Interviewer: The target is a DUF465 domain-containing protein from a Deltaproteobacteria bacterium, possibly just one domain of it.

Its sequence: MEKYDLMLIEKLIPKDQELRKYYEEHLHFKELIHQLDQKPYLTPREEMRRKELKKRKLAGKDRIEAILSQYRRNAQRTY

The starting nanobody, numbered sequentially along the chain: DVQLVESGGGLVQPGGSLRLSCAASESISSIYMMAWYRQGPGEQRELVAVIFKSGGTSYADSVKGRFTISRDNAKNMVYLLMSNLRPEDTAVYYCNRRSFGPWGQGTQVTVSS

Predicted complex (target, then binder):
């Protein structure tokens, strides 16, 4: 997640339930990946799980960015 | 999982102030997002204030300028300072790291005119 997007997300969380749900999910995947990364060794099954979590995190990030793009377009329209 | 216990609620006059406390059972320094929610009589639970690991804060429009969320990582505490309270702020207040459960008992805030 790019840091410029984080500032906008933080402002919108109280107002946008859909964005909040995707952001909470993003944080959850980040935590699960971190737990795996704390291990000195991953089994092949754990490696596959880590890759799956990273794919789901990326897909969720893309959804978040689509929502943010809509807010940025609306802001430009009202300048 | 981190256990969260709310306290500090009470009965207050309109225009008054209260500080709510949220005690965490474990370190909160690594938690990305902590929030206060409230649920009034017959209403759905709504987000009130959020504090992020970055130190950033965000508020529902209904409480901007009146409420302040803060945290003390050394004490594992999150606070909600409520000022200029109004009858519509009457609710059970909850702290949580997510918008879904489990929820604690909450702390009742009653603003009576």
């Amino acid at each position: 997640m790019e840091k410029y997007d984080l500032m906008l997300i933080e402002k919108l969380i109280p107002k946008d339930q859909e964005l909040r749900k995707y952001y909470e999910e993003h944080l959850h995947f980040k935590e699960l990946i971190h737990q795996l990364d704390q291990k000195p060794y991953l089994t092949p099954r754990e490696e596959m799980r880590r890759k799956e979590l990273k794919k789901r995190k990326l897909a969720g990030k893309d959804r978040i960015e689509a929502i943010l793009s809509q807010y940025r377009r609306n802001a430009q329209r009202t300048y | 999982d981190v256990q969260l216990v709310e306290s500090g609620g009470g009965l207050v006059q309109p225009g008054g102030s209260l500080r709510l406390s949220c005690a965490a059972s474990e370190s909160i320094s690594s938690i990305y997002m902590m929030a206060w929610y409230r649920q009034g009589p017959g209403e759905q639970r709504e987000l009130v204030a959020v504090i992020f690991k970055s130190g950033g804060t965000s508020y529902a429009d209904s409480v901007k300028g009146r409420f302040t969320i803060s945290r003390d990582n050394a004490k594992n505490m999150v606070y909600l300072l409520m000022s200029n309270l109004r009858p519509e702020d009457t609710a059970v207040y909850y702290c949580n790291r997510r918008s879904f459960g489990p929820w604690g008992q909450g702390t009742q805030v009653t603003v009576s005119s």

Where is the site?

Designer: On a mostly helical surface of the target, where charged residues such as E10, E24, K30 and E31 mix with nonpolar I13, P14 and L27. All structures and outcomes here are model predictions, plausible but untested.

Interviewer: In CDR2, the binder's F52 rests against target E10 and I13, while S58 hydrogen-bonds to E10's backbone and touches P14. Would F52I+S58G beat the starting design, our incumbent?

Designer: Probably not; it is predicted to fall short. Its pose is uncertain, and neither change can be blamed individually.

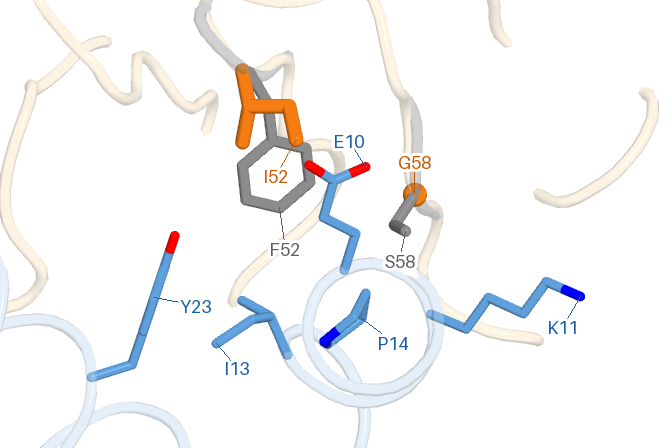
F52I+S58G overlaid on the incumbent's pose near E10, I13 and P14, with old side chains gray, new ones orange and target residues blue. In every panel, a dashed line is a polar contact in that particular model; the description keeps to bonds found in a majority of the models.

Interviewer: The binder's Y32, in CDR1, contacts target L27 and K30; S99, in CDR3, hydrogen-bonds to target E24 through backbone and side chain. Is binding worse or better with Y32P+S99T?

Designer: Neither, in the prediction. No reliable pose emerges, though threonine does keep a hydroxyl.

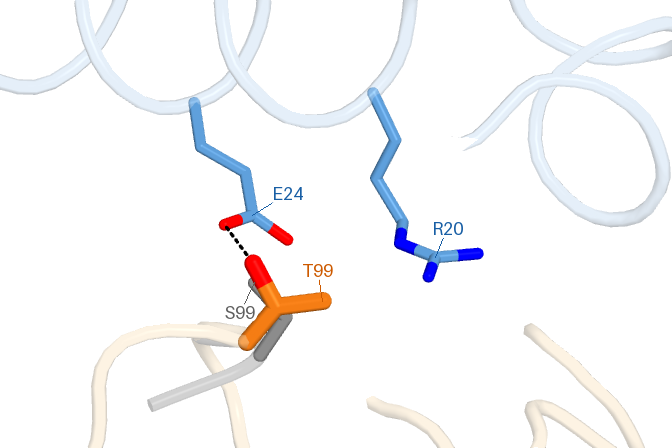
S99T beside target R20 and E24.

Interviewer: The binder's S54, in CDR2, hydrogen-bonds to target E10, as S58 does to its backbone. How does S54M+S58D look?

Designer: Poor; predicted binding deteriorates. The geometry is unresolved, but losing a hydroxyl and adding an acid near E10 could each hurt.

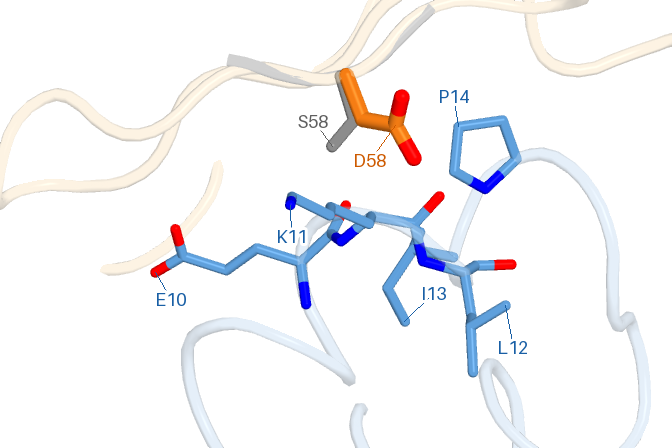
S58D overlaid on the incumbent's pose near target E10 and P14.

Interviewer: Y32N+F52L replaces the rings against target L27 and K30, and E10 and I13. Better binder, worse or equivalent?

Designer: Worse, by the model, with no dependable pose. Smaller side chains may cover those patches less well.

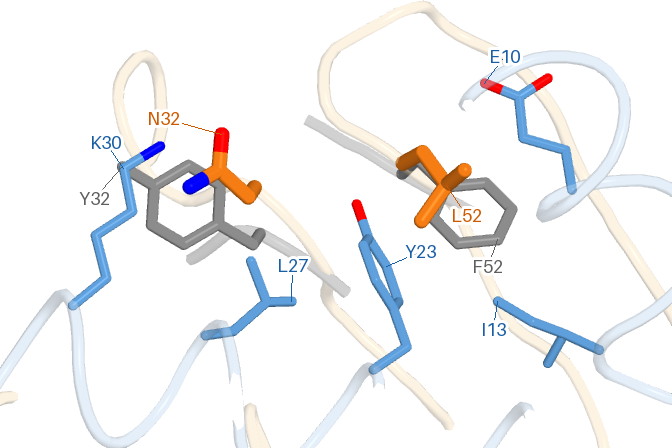
Y32N+F52L with target E10, I13, L27 and K30.

Interviewer: F52R+R98G removes the ring on target I13 and a CDR3 salt bridge to target E31. Is binding diminished?

Designer: Yes, it is predicted to be. Without a trustworthy structure, I can't separate the two effects.

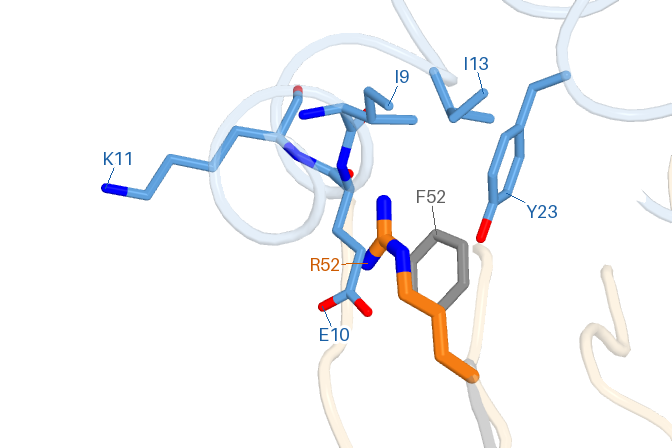
F52R overlaid on the incumbent's pose near target E10 and I13.

Interviewer: The binder's M33, in CDR1, lies against target E24, and S58 against P14. Would M33W+S58D bind any differently?

Designer: Yes, more weakly, the model suggests, though it can't place the mutant. Tryptophan's bulk or aspartate's charge might be responsible.

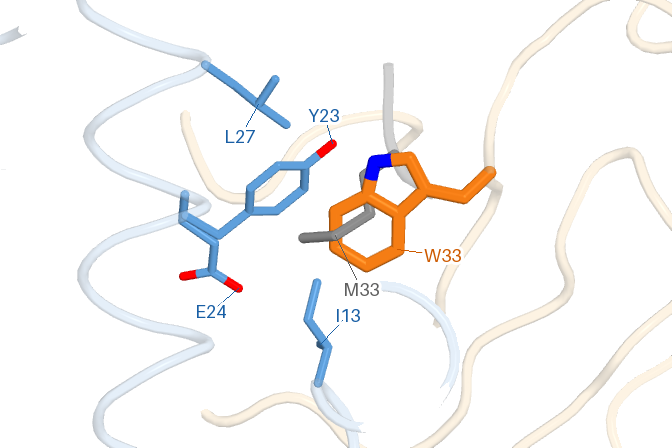
M33W among target Y23, E24 and L27.

Interviewer: In CDR2, G56 only grazes target E10, and Y59 grazes P14. Would G56S+Y59L beat the incumbent?

Designer: Probably not; they are predicted to be even. The pose is unsettled, but such marginal contacts may contribute little.

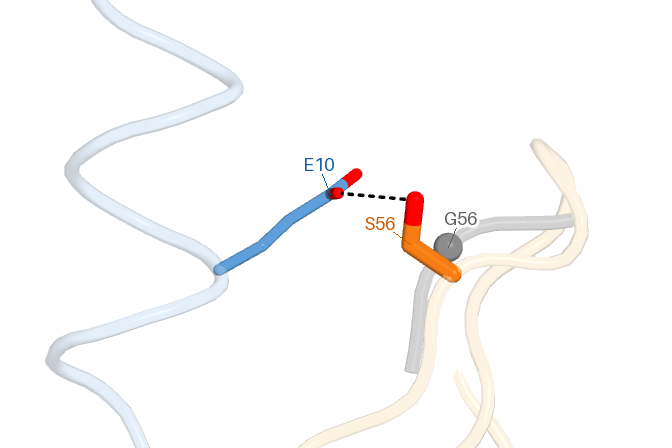
G56S near target E10.

Interviewer: S99N alters just the serine that hydrogen-bonds to target E24. Worse or better?

Designer: Predicted binding is worse. With no firm pose, I can only infer that the longer amide suits E24 less than a compact hydroxyl.

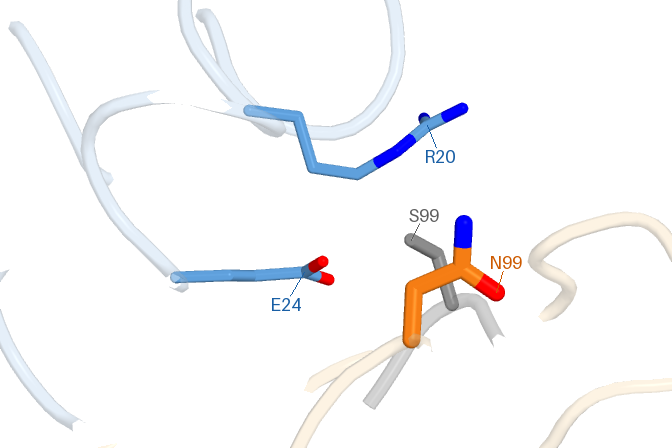
S99N beside target R20 and E24.

Interviewer: How does F52R+S99V look, replacing both the ring on target I13 and the hydroxyl at E24?

Designer: Poor; computed binding declines. Placement is doubtful, but arginine is an awkward partner for isoleucine, and valine's side chain cannot hydrogen-bond.

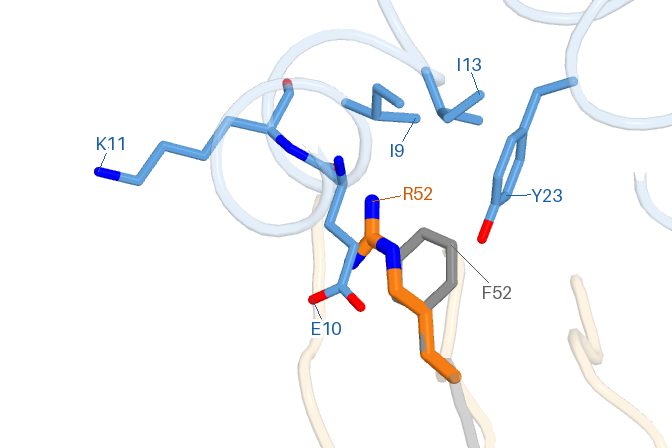
F52R overlaid on the incumbent's pose beside target E10 and I13.

Interviewer: S58E+R98V changes the serine bonded to target E10's backbone and an arginine paired with E31. Better, worse or equivalent?

Designer: A worse binder, in the prediction, and not convincingly docked. All the mutants with an acid at 58 have lost ground, perhaps repelled by E10, but each carries another change.

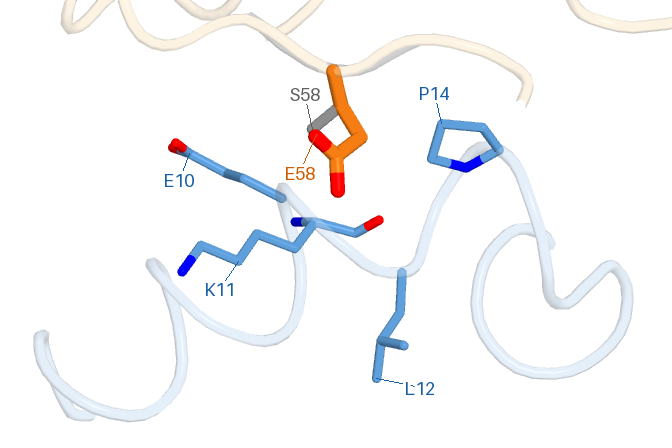
S58E overlaid on the incumbent's pose near target E10 and P14.

Interviewer: Y32E swaps the tyrosine against target L27 and K30 for glutamate. Is binding diminished?

Designer: No; it is predicted to be enhanced, making this the incumbent. E32 still contacts L27 and forms a salt bridge with K30, while the binder's M33 gains contact with target Y23. The charge pairing probably explains the gain, since neither proline nor asparagine could offer it.

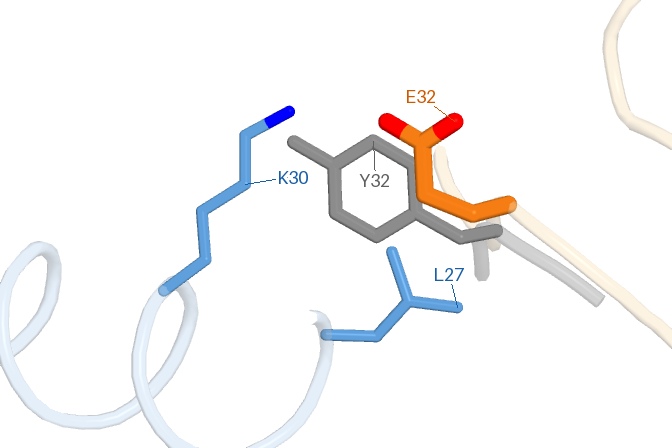
Y32E with target L27 and K30.

Interviewer: Would F52Y+R98I, altering the ring on target E10 and I13 and an arginine bridging to E31, bind any differently?

Designer: Yes, far more weakly, by prediction. No clear pose shows whether the added hydroxyl or the isoleucine is responsible.

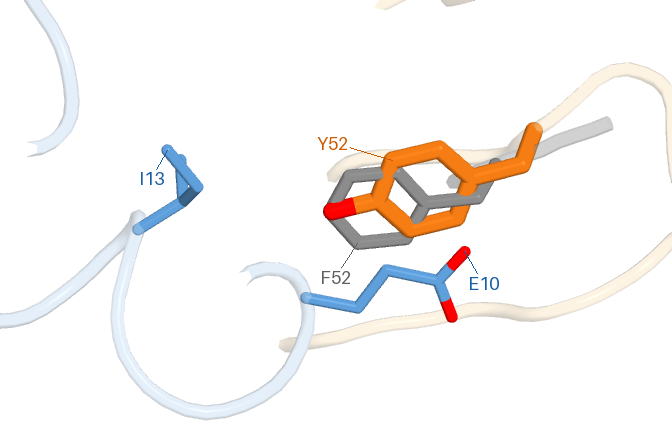
F52Y beside target E10 and I13.

Interviewer: In CDR2, V50 just brushes target I13 and P14, near F52's contact with E10 and I13. Would V50A+F52K beat the incumbent?

Designer: Probably not; it is expected to fall far short. The structure is uncertain, but both changes plausibly strip nonpolar cover from I13.

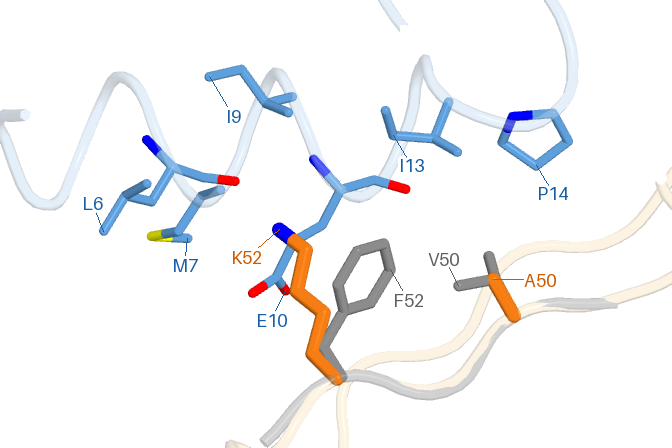
V50A+F52K overlaid on the incumbent's pose near target E10, I13 and P14.

Interviewer: In CDR3, F100 leans on target H28, and G101 has no lasting target contact. Is binding worse or better with F100Y+G101A?

Designer: Better, the model says, so both changes join Y32E in the incumbent. Y100 hydrogen-bonds to H28, while A101 still makes no stable contact. The new hydroxyl may help, but so might alanine stiffening the loop.

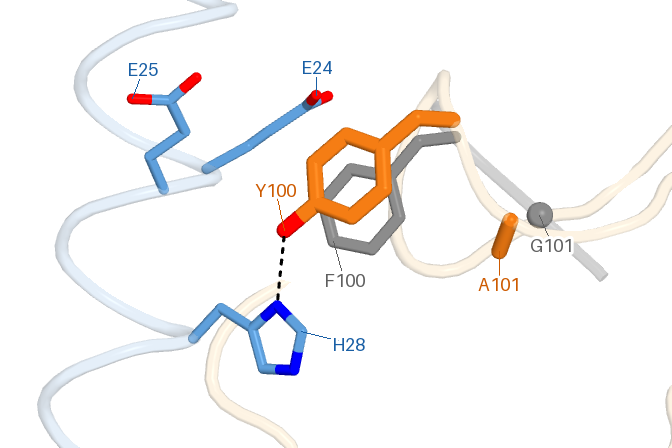
F100Y+G101A near target E24, E25 and H28.

Interviewer: The binder's S58 bonds to target E10's backbone and touches P14; R98 lies against H28 and pairs with E31. How does S58G+R98N look?

Designer: Very promising: predicted binding improves greatly, and this becomes the incumbent. G58 hardly reaches P14, and N98 settles against E24. The binder's M33 gains contact with L27, R97 packs against E31, and Y100 trades its hydrogen bond to H28 for one to target K21's backbone. Framework L47 leaves P14, and the binder's K64 no longer sits near the like charge of target K15.

The interface seems to resettle, which may outweigh the lost bonds. Neither change earns the credit alone, and S58G also appeared in a weaker mutant with F52I.

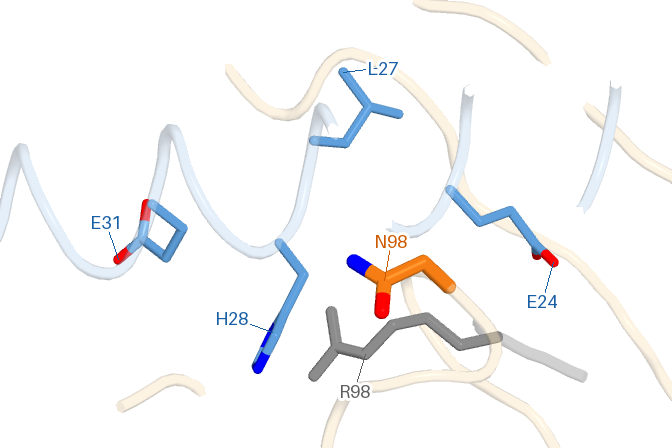
R98N among target E24, L27, H28 and E31.

Interviewer: Y100 now bonds to target K21's backbone and lies across K21, E24, E25 and H28. Is Y100N better, worse or equivalent?

Designer: Far worse, as modelled. N100 keeps only the H28 contact. Asparagine is probably too short to span that surface or reach the backbone.

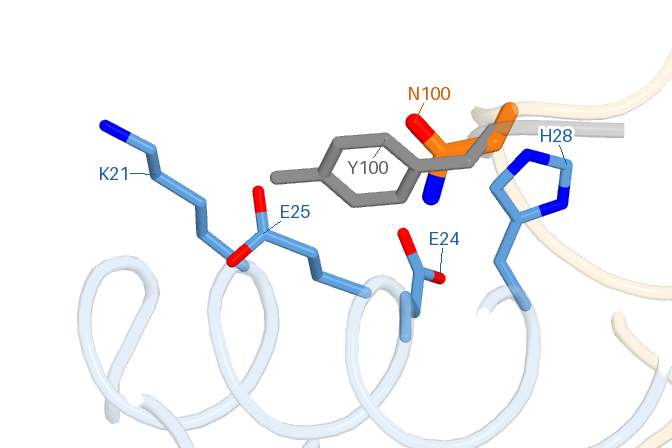
Y100N with target K21, E24, E25 and H28.

Interviewer: S54T changes the serine that hydrogen-bonds to target E10. Is binding diminished?

Designer: No, predicted binding is about the same, so the incumbent stays. T54 keeps the bond and adds packing against E10, suggesting the extra methyl is tolerated but contributes little.

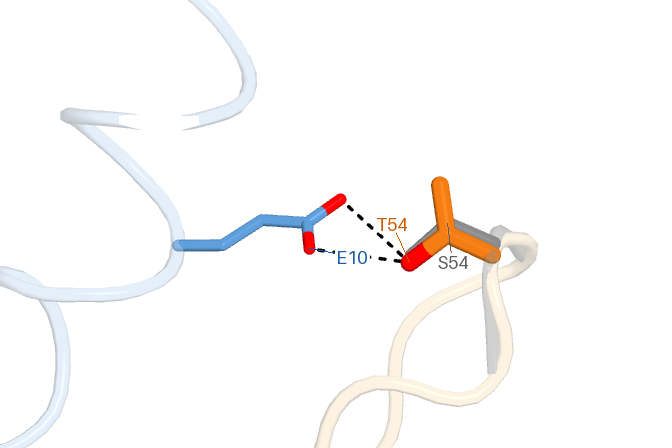
S54T beside target E10.

Interviewer: Would S54T+S99I, changing the serines bonded to target E10 and E24, bind any differently?

Designer: Yes, more weakly, in the model. T54 behaves as before. I99 keeps the backbone bond and touches E24, but the side-chain bond is gone, and Y100 stops packing against K21. Since S54T alone is neutral, S99I is the likely cause.

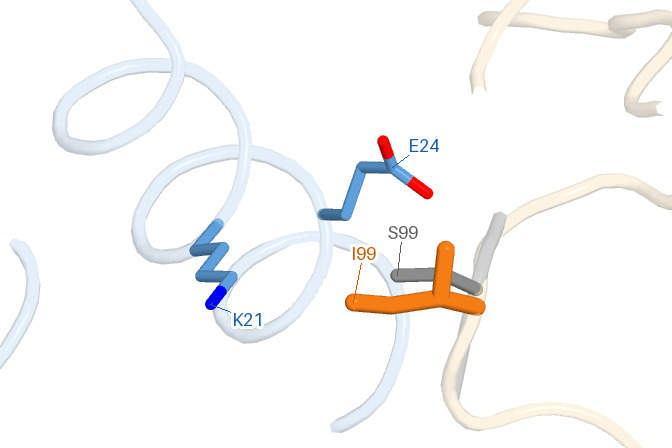
S99I near target K21 and E24.

Interviewer: Which design is best overall?

Designer: The one carrying Y32E+S58G+R98N+F100Y+G101A. It is predicted to bind far better than the start, with a confidently modelled interface.

Its sequence: DVQLVESGGGLVQPGGSLRLSCAASESISSIEMMAWYRQGPGEQRELVAVIFKSGGTGYADSVKGRFTISRDNAKNMVYLLMSNLRPEDTAVYYCNRNSYAPWGQGTQVTVSS

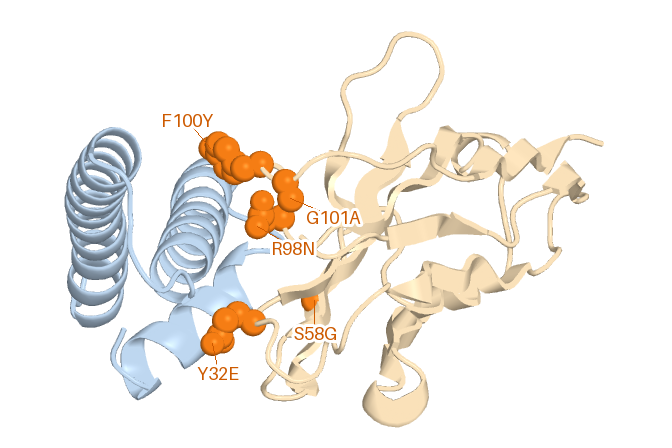
The whole final complex, with the target pale blue, the binder pale orange and side chains that differ from the start as orange spheres.

Interviewer: So what does this target want from a binder?

Designer: The predictions favor an acid at binder position 32 to pair with target K30, and tyrosine at 100 to span K21, E24, E25 and H28. They favor small hydroxyl side chains facing the target's glutamates: serine or threonine at 54 for E10, and serine at 99 for E24. In the final model, M33, framework Y37 and N98 also meet E24, R97 pairs with E31, and L47 rests on R20. Glycine at 58 and asparagine at 98 are favored as a pair.

Phenylalanine at 52, covering E10 and I13, looks worth keeping: every mutant replacing it fares worse, though none changes it alone. The predictions argue against shrinking Y100 to asparagine, against asparagine or isoleucine at 99 and, more tentatively, against an acid at 58.